# A nanobody against a Roseateles DUF1840 protein

The surface this nanobody covers on its target, a DUF1840 domain-containing protein from Roseateles, runs from the start of the chain across neighbouring strands to parts of two helices. Every structure here is modelled, so each effect on binding is a prediction rather than a measurement.

Target sequence: MLYCFKSKAAADVIMMADSAEAVLRLMGRDPSPQGILVSAELAGYIQKLEAGVADDEAQFQRAVDEAVAAGQPAPRRQGVTLRQRAWPLRDLMQRSLKEGADVVWGV

Starting nanobody: QVQLQESGGGLVQAGGSLRLSCAASGSISSNTAFGWYRQAPGKEREQVAGIIGGTKTDYADSVKGRFTISRDNDTVYLQMNSLKPEDTAVYYCAAYILSDNGYVARASYWGQGTQVTVSS

Computed backbone of the complex, before any changes:
């Protein structure tokens, strides 16, 4: 299922289901084929999403540090990172928060 | 400037197969997203399948295992197998022209729809 996140404040954000569901879970939402992020709650959702991405990056940096300390080659990021997958939706939510718009999908 | 032209609809008996085509003309990139949607009488339109980048696919639970979306250059297909009367609907192709990062739609286009009727 392609998720299409819509807001009056910005262009649509299109995500594959695996990316959309991962990002929704970071925000404390159960994945669902349709839903709404009401404007009054967007600041909280943005903070949870940003914290989840920061934690992912911190975990990767710890893996790098441990490999280097063990005299092993440092791991490298593979494919599209969580930040790259999440940031377009984060930008949509920030613009929506600024304009007082809801974010909807599945409708 | 993208035009979508659907074909392949028609009448088929339950258990049969149909292949829908969506020919896209105009400026399309490799990361253009396409979706197949359907709308049955008295129901809201629903997405049944989607494809990004020519290879990343996903399906609604109601059609998973029976329908296959694919893309060959500027044509998108929906192979529909094991058809049921519940699959009767007008089927629409949609294209989403994505930004360079591949996650923001800059424009969207819709086909005119093609009727699929599955008789029991």
């Amino acid at each position: 299922m392609l998720y299409c996140f819509k807001s009056k404040a910005a262009a649509d954000v299109i995500m594959m289901a695996d990316s959309a569901e991962a990002v929704l879970r970071l925000m404390g939402r159960d994945p669902s084929p349709q839903g709404i992020l009401v404007s009054a709650e967007l600041a909280g959702y943005i903070q949870k999403l940003e914290a989840g991405v920061a934690d992912d990056e911190a975990q990767f940096q710890r893996a790098v540090d441990e490999a280097v300390a063990a005299g092993q080659p440092a791991p490298r990021r593979q494919g599209v990172t969580l930040r790259q997958r999440a940031w377009p939706l984060r930008d949509l939510m920030q613009r929506s928060l600024k304009e007082g718009a809801d974010v909807v999908w599945g409708v | 400037q993208v035009q979508l032209q659907e074909s392949g609809g028609g009448l088929v008996q339950a258990g049969g197969s149909l292949r829908l085509s969506c020919a896209a003309s105009g400026s399309i990139s490799s990361n253009t997203a396409f979706g197949w949607y359907r709308q049955a009488p008295g129901k809201e339109r629903e997405q049944v399948a989607g494809i990004i980048g020519g290879t990343k696919t996903d399906y609604a639970d109601s059609v998973k295992g029976r329908f296959t979306i694919s893309r060959d250059n500027d044509t998108v297909y929906l192979q529909m197998n094991s058809l049921k009367p519940e699959d009767t609907a007008v089927y629409y192709c949609a294209a989403y022209i994505l930004s360079d990062n591949g996650y923001v739609a800059r424009a969207s286009y819709w086909g005119q729809g093609t009727q699929v009727t599955v008789s029991s």

Residues are numbered sequentially along each chain, not by an antibody scheme. All mutations are in the binder, and each step is made on the running best and compared with it. That is initially the starting nanobody, which the modelling cannot place reliably on the target.

## The CDR loops

Q: In step 1, what does I52M/D58I/V104N do to predicted binding?

A: It weakens it. The mutations make CDR2 position 52 more flexible, remove a charge at 58 and put a polar amide into CDR3. Neither version settles into a trustworthy pose, so contacts cannot explain the difference.

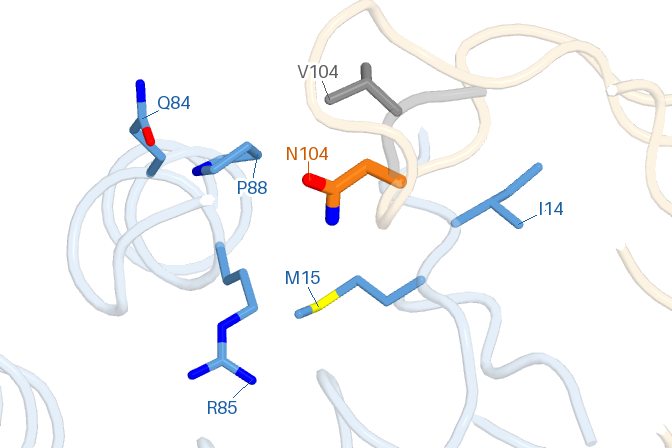
V104N near target I14, M15, R85 and P88, with the old binder laid onto the new pose, the old side chain gray, the new one orange and target residues blue. In every panel, a dashed line is a polar contact in that particular model; the text follows the consensus of the predictions, so the two can differ.

Q: Does step 2, F34L/T57S/Y96D, hurt predicted binding?

A: Yes, it does. CDR1 and CDR3 each give up an aromatic ring, and a CDR2 threonine loses its methyl group. Placement remains uncertain, leaving no contacts to compare, and the starting nanobody stays the running best.

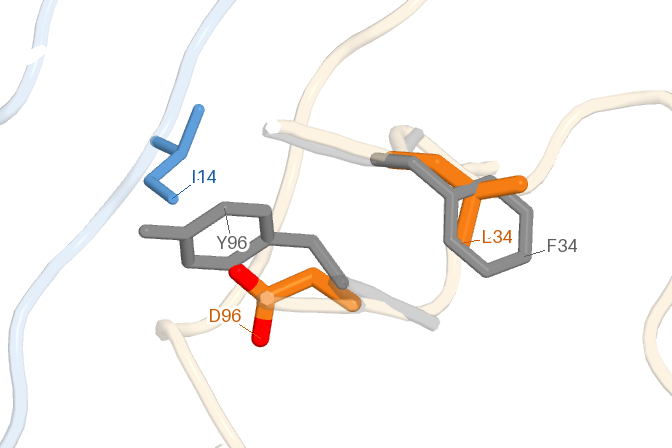
Y96D and F34L near target I14, with the old binder laid onto the new pose.

Q: Is step 3, G50A/D100R, something I'd regret ordering?

A: No, predicted binding improves greatly, and both mutations are carried forward. The binder now has a defined pose, with the methyl group of A50 in CDR2 against target L2 and M16, hydrophobic strand residues that suit a nonpolar partner. R100 reverses a charge in CDR3 but makes no lasting contact with the target. Because the mutations arrive together, neither can take sole credit.

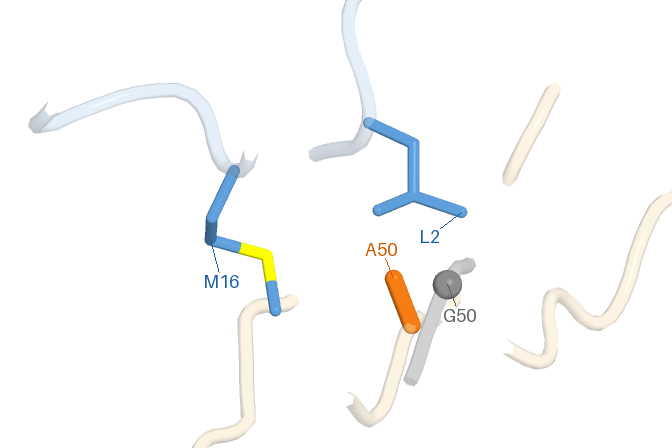
G50A with target L2 and M16.

## CDR3 along the target strand

Q: Imagine step 4 differs from the running best only by N101D/A105V. How would its affinity compare?

A: Predicted affinity is lower. Like the alanine before it, V105 shares a backbone hydrogen bond with target D12 and rests against D12 and I14. Position 101 gains a negative charge and still has no stable partner. The losses lie elsewhere: binder A33 leaves target L2, while binder A50 and D58 leave target M16. This suggests a shift in how the nanobody sits, though either mutation could be responsible.

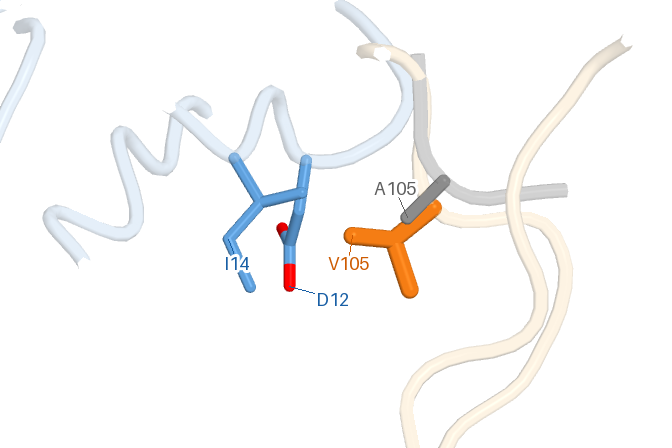
A105V with target D12 and I14.

Q: Is predicted binding lost in step 5, with Y103M?

A: Yes, it declines. Binder Y103 makes a backbone hydrogen bond with target I14 and lies against M15, R85 and P88, spanning strand and helix. Methionine keeps the bond and the helix contacts but misses M15. Binder A33 again loses target L2, and A50 and D58 lose target M16. In this background, the broad ring may seat the binder better than a flexible chain does.

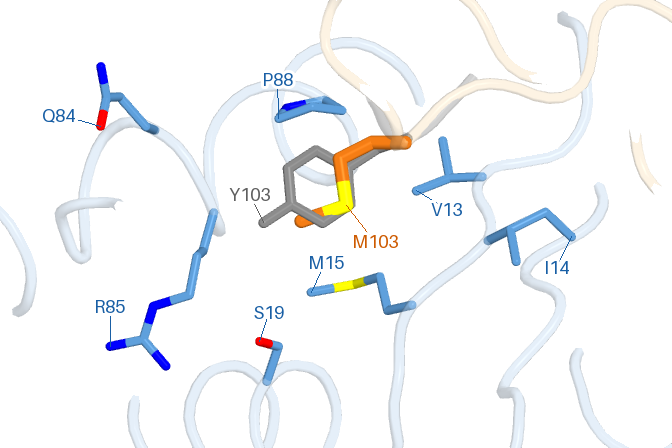
Y103M among target I14, M15, R85 and P88.

## CDR2 and CDR3 across the patch

Q: In step 6, what does A33V/K56M/G102V do to predicted binding?

A: It weakens it sharply, and the pose becomes unreliable. In the running best, binder A33 touches target L2, K56 lies along target M16 and forms a salt bridge with D18, and G102 grazes target I14. Methionine cannot supply that salt bridge, and the valines add bulk where small residues sit. Any of these could contribute.

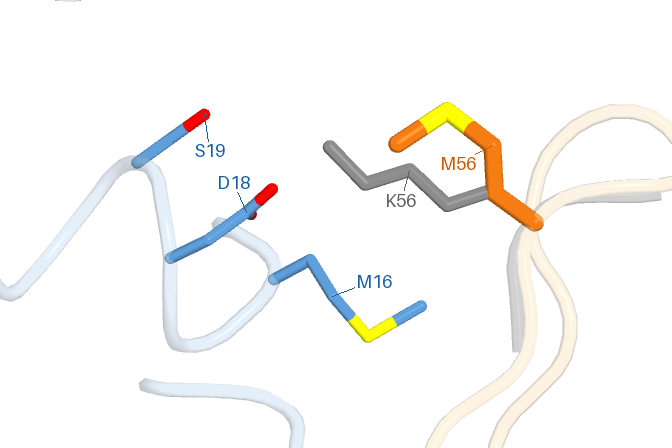
K56M near target M16, D18 and S19, with the variant laid onto the earlier design's pose.

Q: Does step 7, A50P/Y103H, hurt predicted binding?

A: Yes, badly, leaving no dependable pose. Proline restricts the backbone and removes its amide hydrogen where binder A50 meets target L2 and M16. Histidine offers a smaller, more polar ring where Y103 covers target M15, R85 and P88. Both ends of the interface change, so the cause is unresolved.

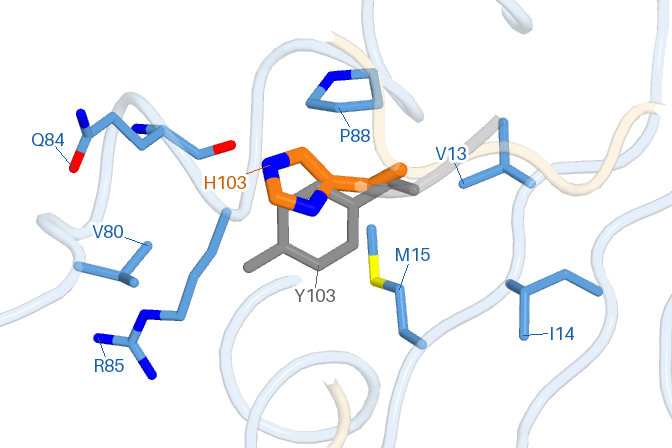
Y103H near target I14, M15, R85 and P88, with the variant laid onto the earlier design's pose.

Q: Would I regret ordering step 8, D58M/G102V/A105M?

A: Probably, since predicted binding gets much worse and the binder can no longer be placed with confidence. Binder D58 touches target M1 and M16 and hydrogen-bonds to the M1 backbone, a polar role that methionine fills poorly. The other mutations enlarge G102 and A105 beside target I14 and may crowd the strand.

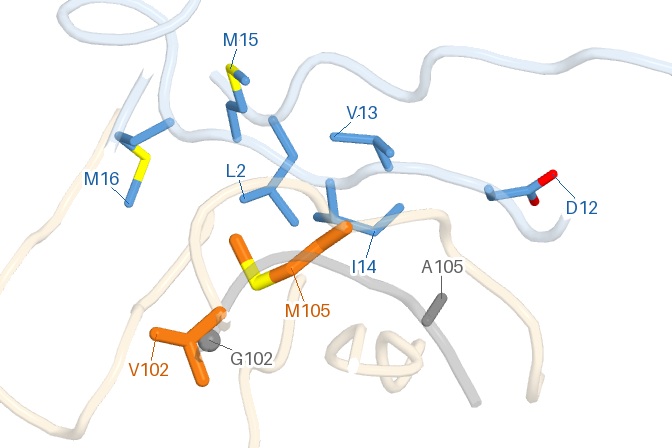
A105M and G102V near target D12, V13 and I14, with the variant laid onto the earlier design's pose.

Q: Imagine step 9 changes only A50G/Y103H. How would affinity compare?

A: Predicted affinity is far lower, with no convincing pose. Glycine removes the methyl group facing target L2 and M16, and histidine again replaces the tyrosine between strand and helix. The result fits a useful role for A50, but Y103H, shared with step 7, could account for both declines.

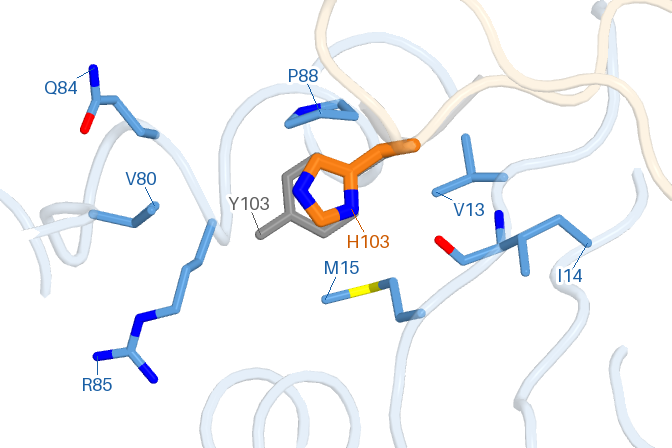
Y103H with target I14, M15, R85 and P88.

Q: Is predicted binding lost in step 10, with K56R?

A: Yes, it falls. Arginine keeps the positive charge and the contact with target M16, but the lysine's salt bridge to target D18 disappears. Binder A33 also parts from target L2, and A50 and D58 from target M16. Charge alone appears insufficient here, perhaps because arginine's longer, flat-ended side chain fits differently.

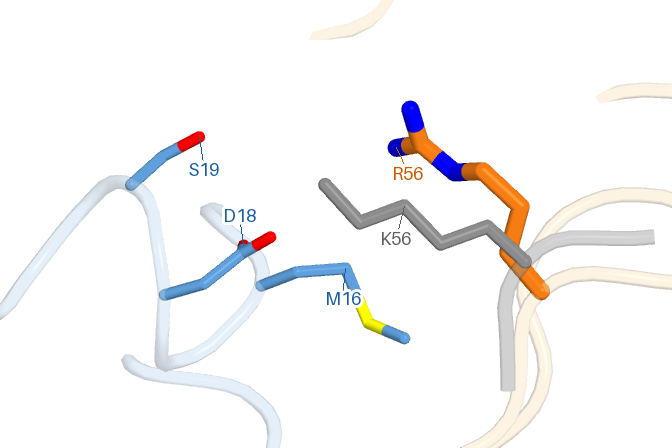
K56R with target M16, D18 and S19.

## The rim and the centre of the patch

Q: In step 11, what does V104T do to predicted binding?

A: It strengthens it, and T104 joins the running best. Both side chains only brush target A11, D12, V13 and P88. Threonine keeps valine's branched shape while trading a methyl for a hydroxyl, which may suit a loosely covered position. Binder A50 gains contact with target M1, while A105 stops resting against target D12. These small shifts do not clearly explain the gain.

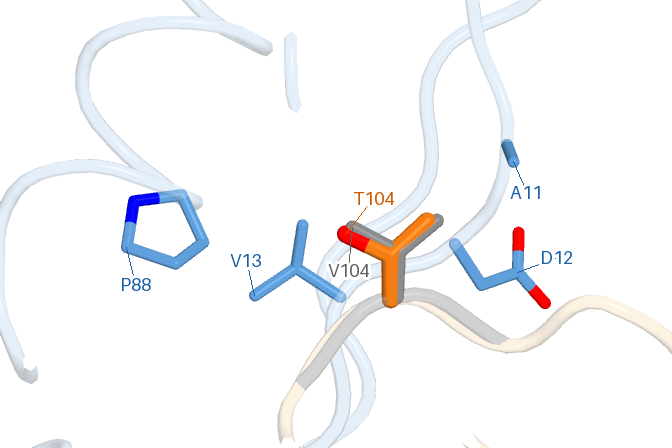
V104T with target A11, D12, V13 and P88.

Q: Does step 12, A50R, hurt predicted binding?

A: Yes, severely, and the modelled pose is no longer credible. Binder A50 nestles against target M1, L2 and M16, all with nonpolar side chains. A long, charged arginine probably finds neither room nor a compensating partner there. This lone mutation shows directly that position 50 is sensitive.

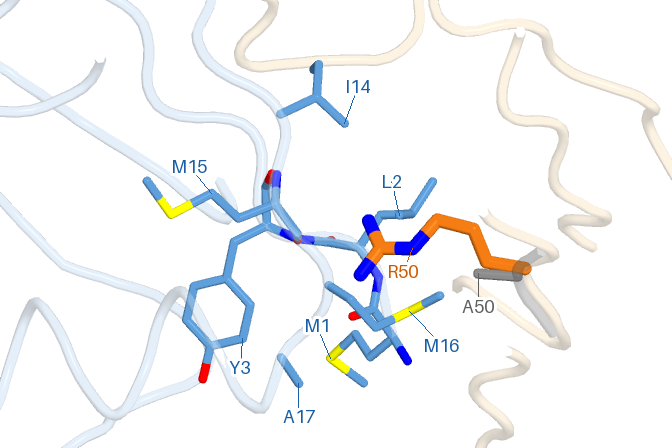
A50R near target M1, L2 and M16, with the variant laid onto the earlier design's pose.

Q: With T104 in place, would I regret ordering step 13, Y103M?

A: Probably, as predicted binding drops steeply. Methionine keeps the backbone bond to target I14 and the contacts with M15 and P88, but this time loses R85. Binder A33 separates from target L2, and A50 from target M1 and M16. As in step 5, the effect seems to spread well beyond the mutated residue.

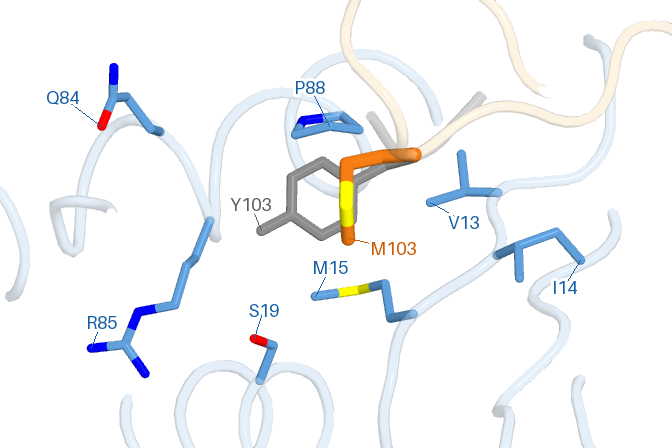
Y103M among target I14, M15, R85 and P88.

Q: Imagine step 14 differs only by A50N/N101E. How would its affinity compare?

A: Predicted affinity is much lower, and placement becomes uncertain. Asparagine brings a larger, polar group to the hydrophobic spot formed by target M1, L2 and M16. Glutamate adds charge where binder N101 skims target P88. A poor fit at 50 would agree with step 12, but N101E may contribute too.

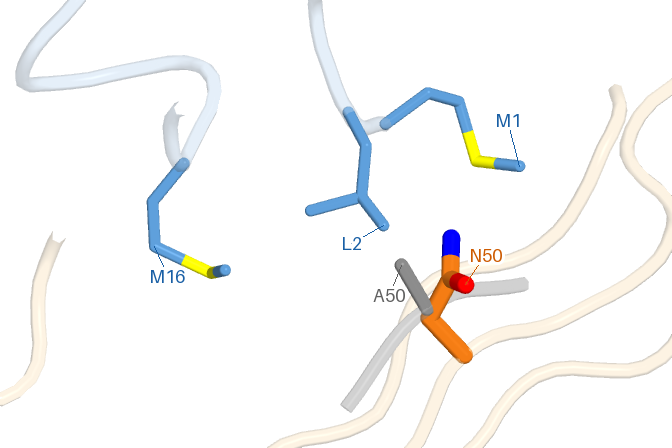
A50N with target M1, L2 and M16.

## The strand and its flanking helices

Q: Is predicted binding lost in step 15, with S29T/Y103M/A105V?

A: No, it is gained, and all three mutations are carried forward. Position 29 in CDR1 has no persistent target contact before or after. M103 keeps the backbone bond to target I14 and touches R85 and P88, though not M15. V105 keeps the backbone bond to target D12 and the contact with I14, and now leans on D12 as well. Meanwhile, binder A33 loses target L2 and A50 loses target M1.

Valine's extra bulk may help beside the strand, but the contacts do not fully explain the gain. Y103M fares worse alone, as does A105V with N101D, so the benefit seems to depend on the combination.

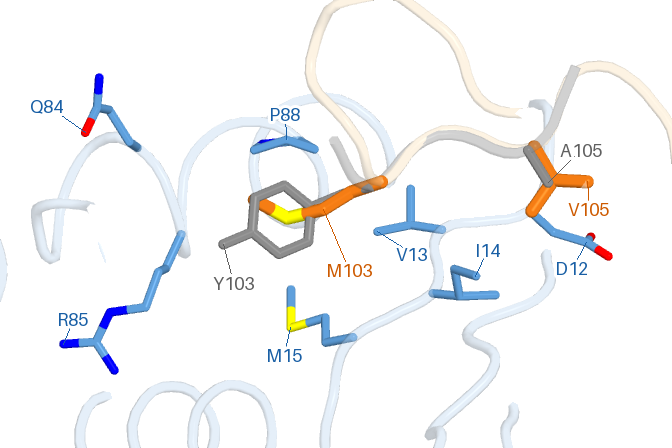
Y103M and A105V with target D12, I14, R85 and P88.

Q: In step 16, what does K56R/D58L/N101L do to predicted binding?

A: It weakens it greatly, and no reliable pose remains. Leucine's side chain cannot reproduce the hydrogen bond from binder D58 to the target M1 backbone. Arginine replaces the lysine paired with target D18, and another leucine replaces N101, which now rests on target P88. Disturbing both polar anchors of CDR2 is a plausible cause, though no mutation is isolated.

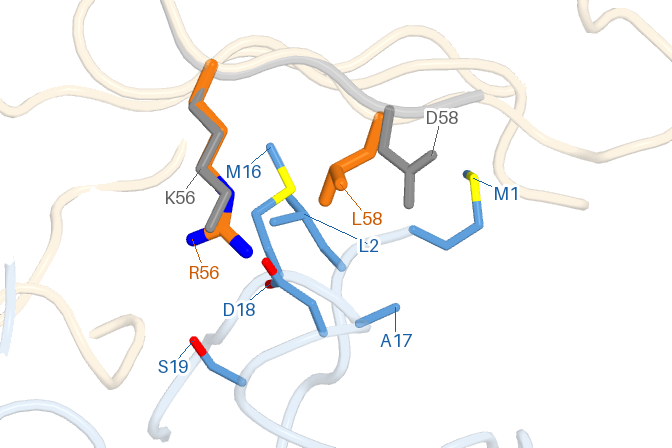
K56R and D58L near target M1, M16 and D18, with the variant laid onto the earlier design's pose.

Q: Does step 17, K56R/S99T, hurt predicted binding?

A: Yes, by a wide margin. Here arginine retains both the target M16 contact and the D18 salt bridge, and position 99 has no regular target partner either way. CDR3 loosens instead: binder L98 loses target I14, N101 loses target P88 and M103 loses target R85. Either mutation may cause this, but a broken salt bridge cannot be the general explanation for arginine's poor showing at 56.

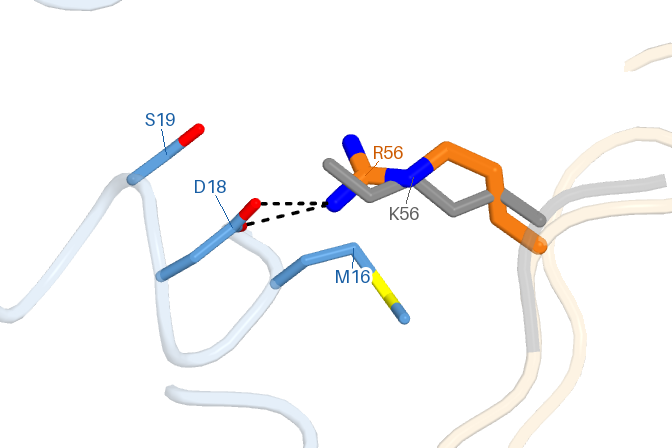
K56R with target M16, D18 and S19.

## The whole interface

The best design overall comes from step 15 and carries S29T/G50A/D100R/Y103M/V104T/A105V. It is predicted to bind far better than the starting nanobody, with a confidently modelled interface.

Final nanobody: QVQLQESGGGLVQAGGSLRLSCAASGSITSNTAFGWYRQAPGKEREQVAAIIGGTKTDYADSVKGRFTISRDNDTVYLQMNSLKPEDTAVYYCAAYILSRNGMTVRASYWGQGTQVTVSS

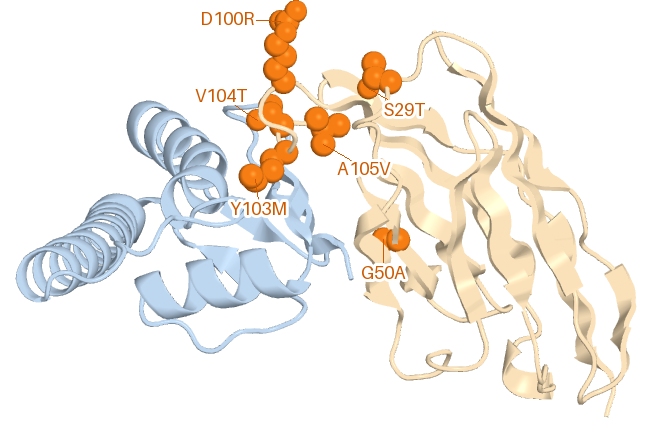
The final complex, with the target pale blue, the binder pale orange and side chains that differ from the start shown as orange spheres.

The predictions favor nonpolar cover over target L2, I14 and M16. Binder A50, I52, Y96 and framework Q47 gather around L2, with I52 also reaching M16, while Y96, L98 and V105 cover I14. Position 50 appears to need a small nonpolar side chain, and alanine is the best supported.

Polar anchors border this patch. Binder Q47 and D58 hydrogen-bond to the backbone of target L2 and M1 respectively, and K56 pairs with target D18. In CDR3, the backbones of 103 and 105 bond to target I14 and D12, while N101 and M103 reach the helix at target P88. The predictions favor threonine over valine at 104 and a large side chain at 103, where methionine comes out ahead of tyrosine only alongside T29 and V105.

The clearest changes to avoid are arginine at 50 or 56 and Y103M on its own. Hydrophobic replacements for D58, valine at 102 and histidine at 103 also accompany weaker predicted binding, though only in combinations that leave their individual effects uncertain.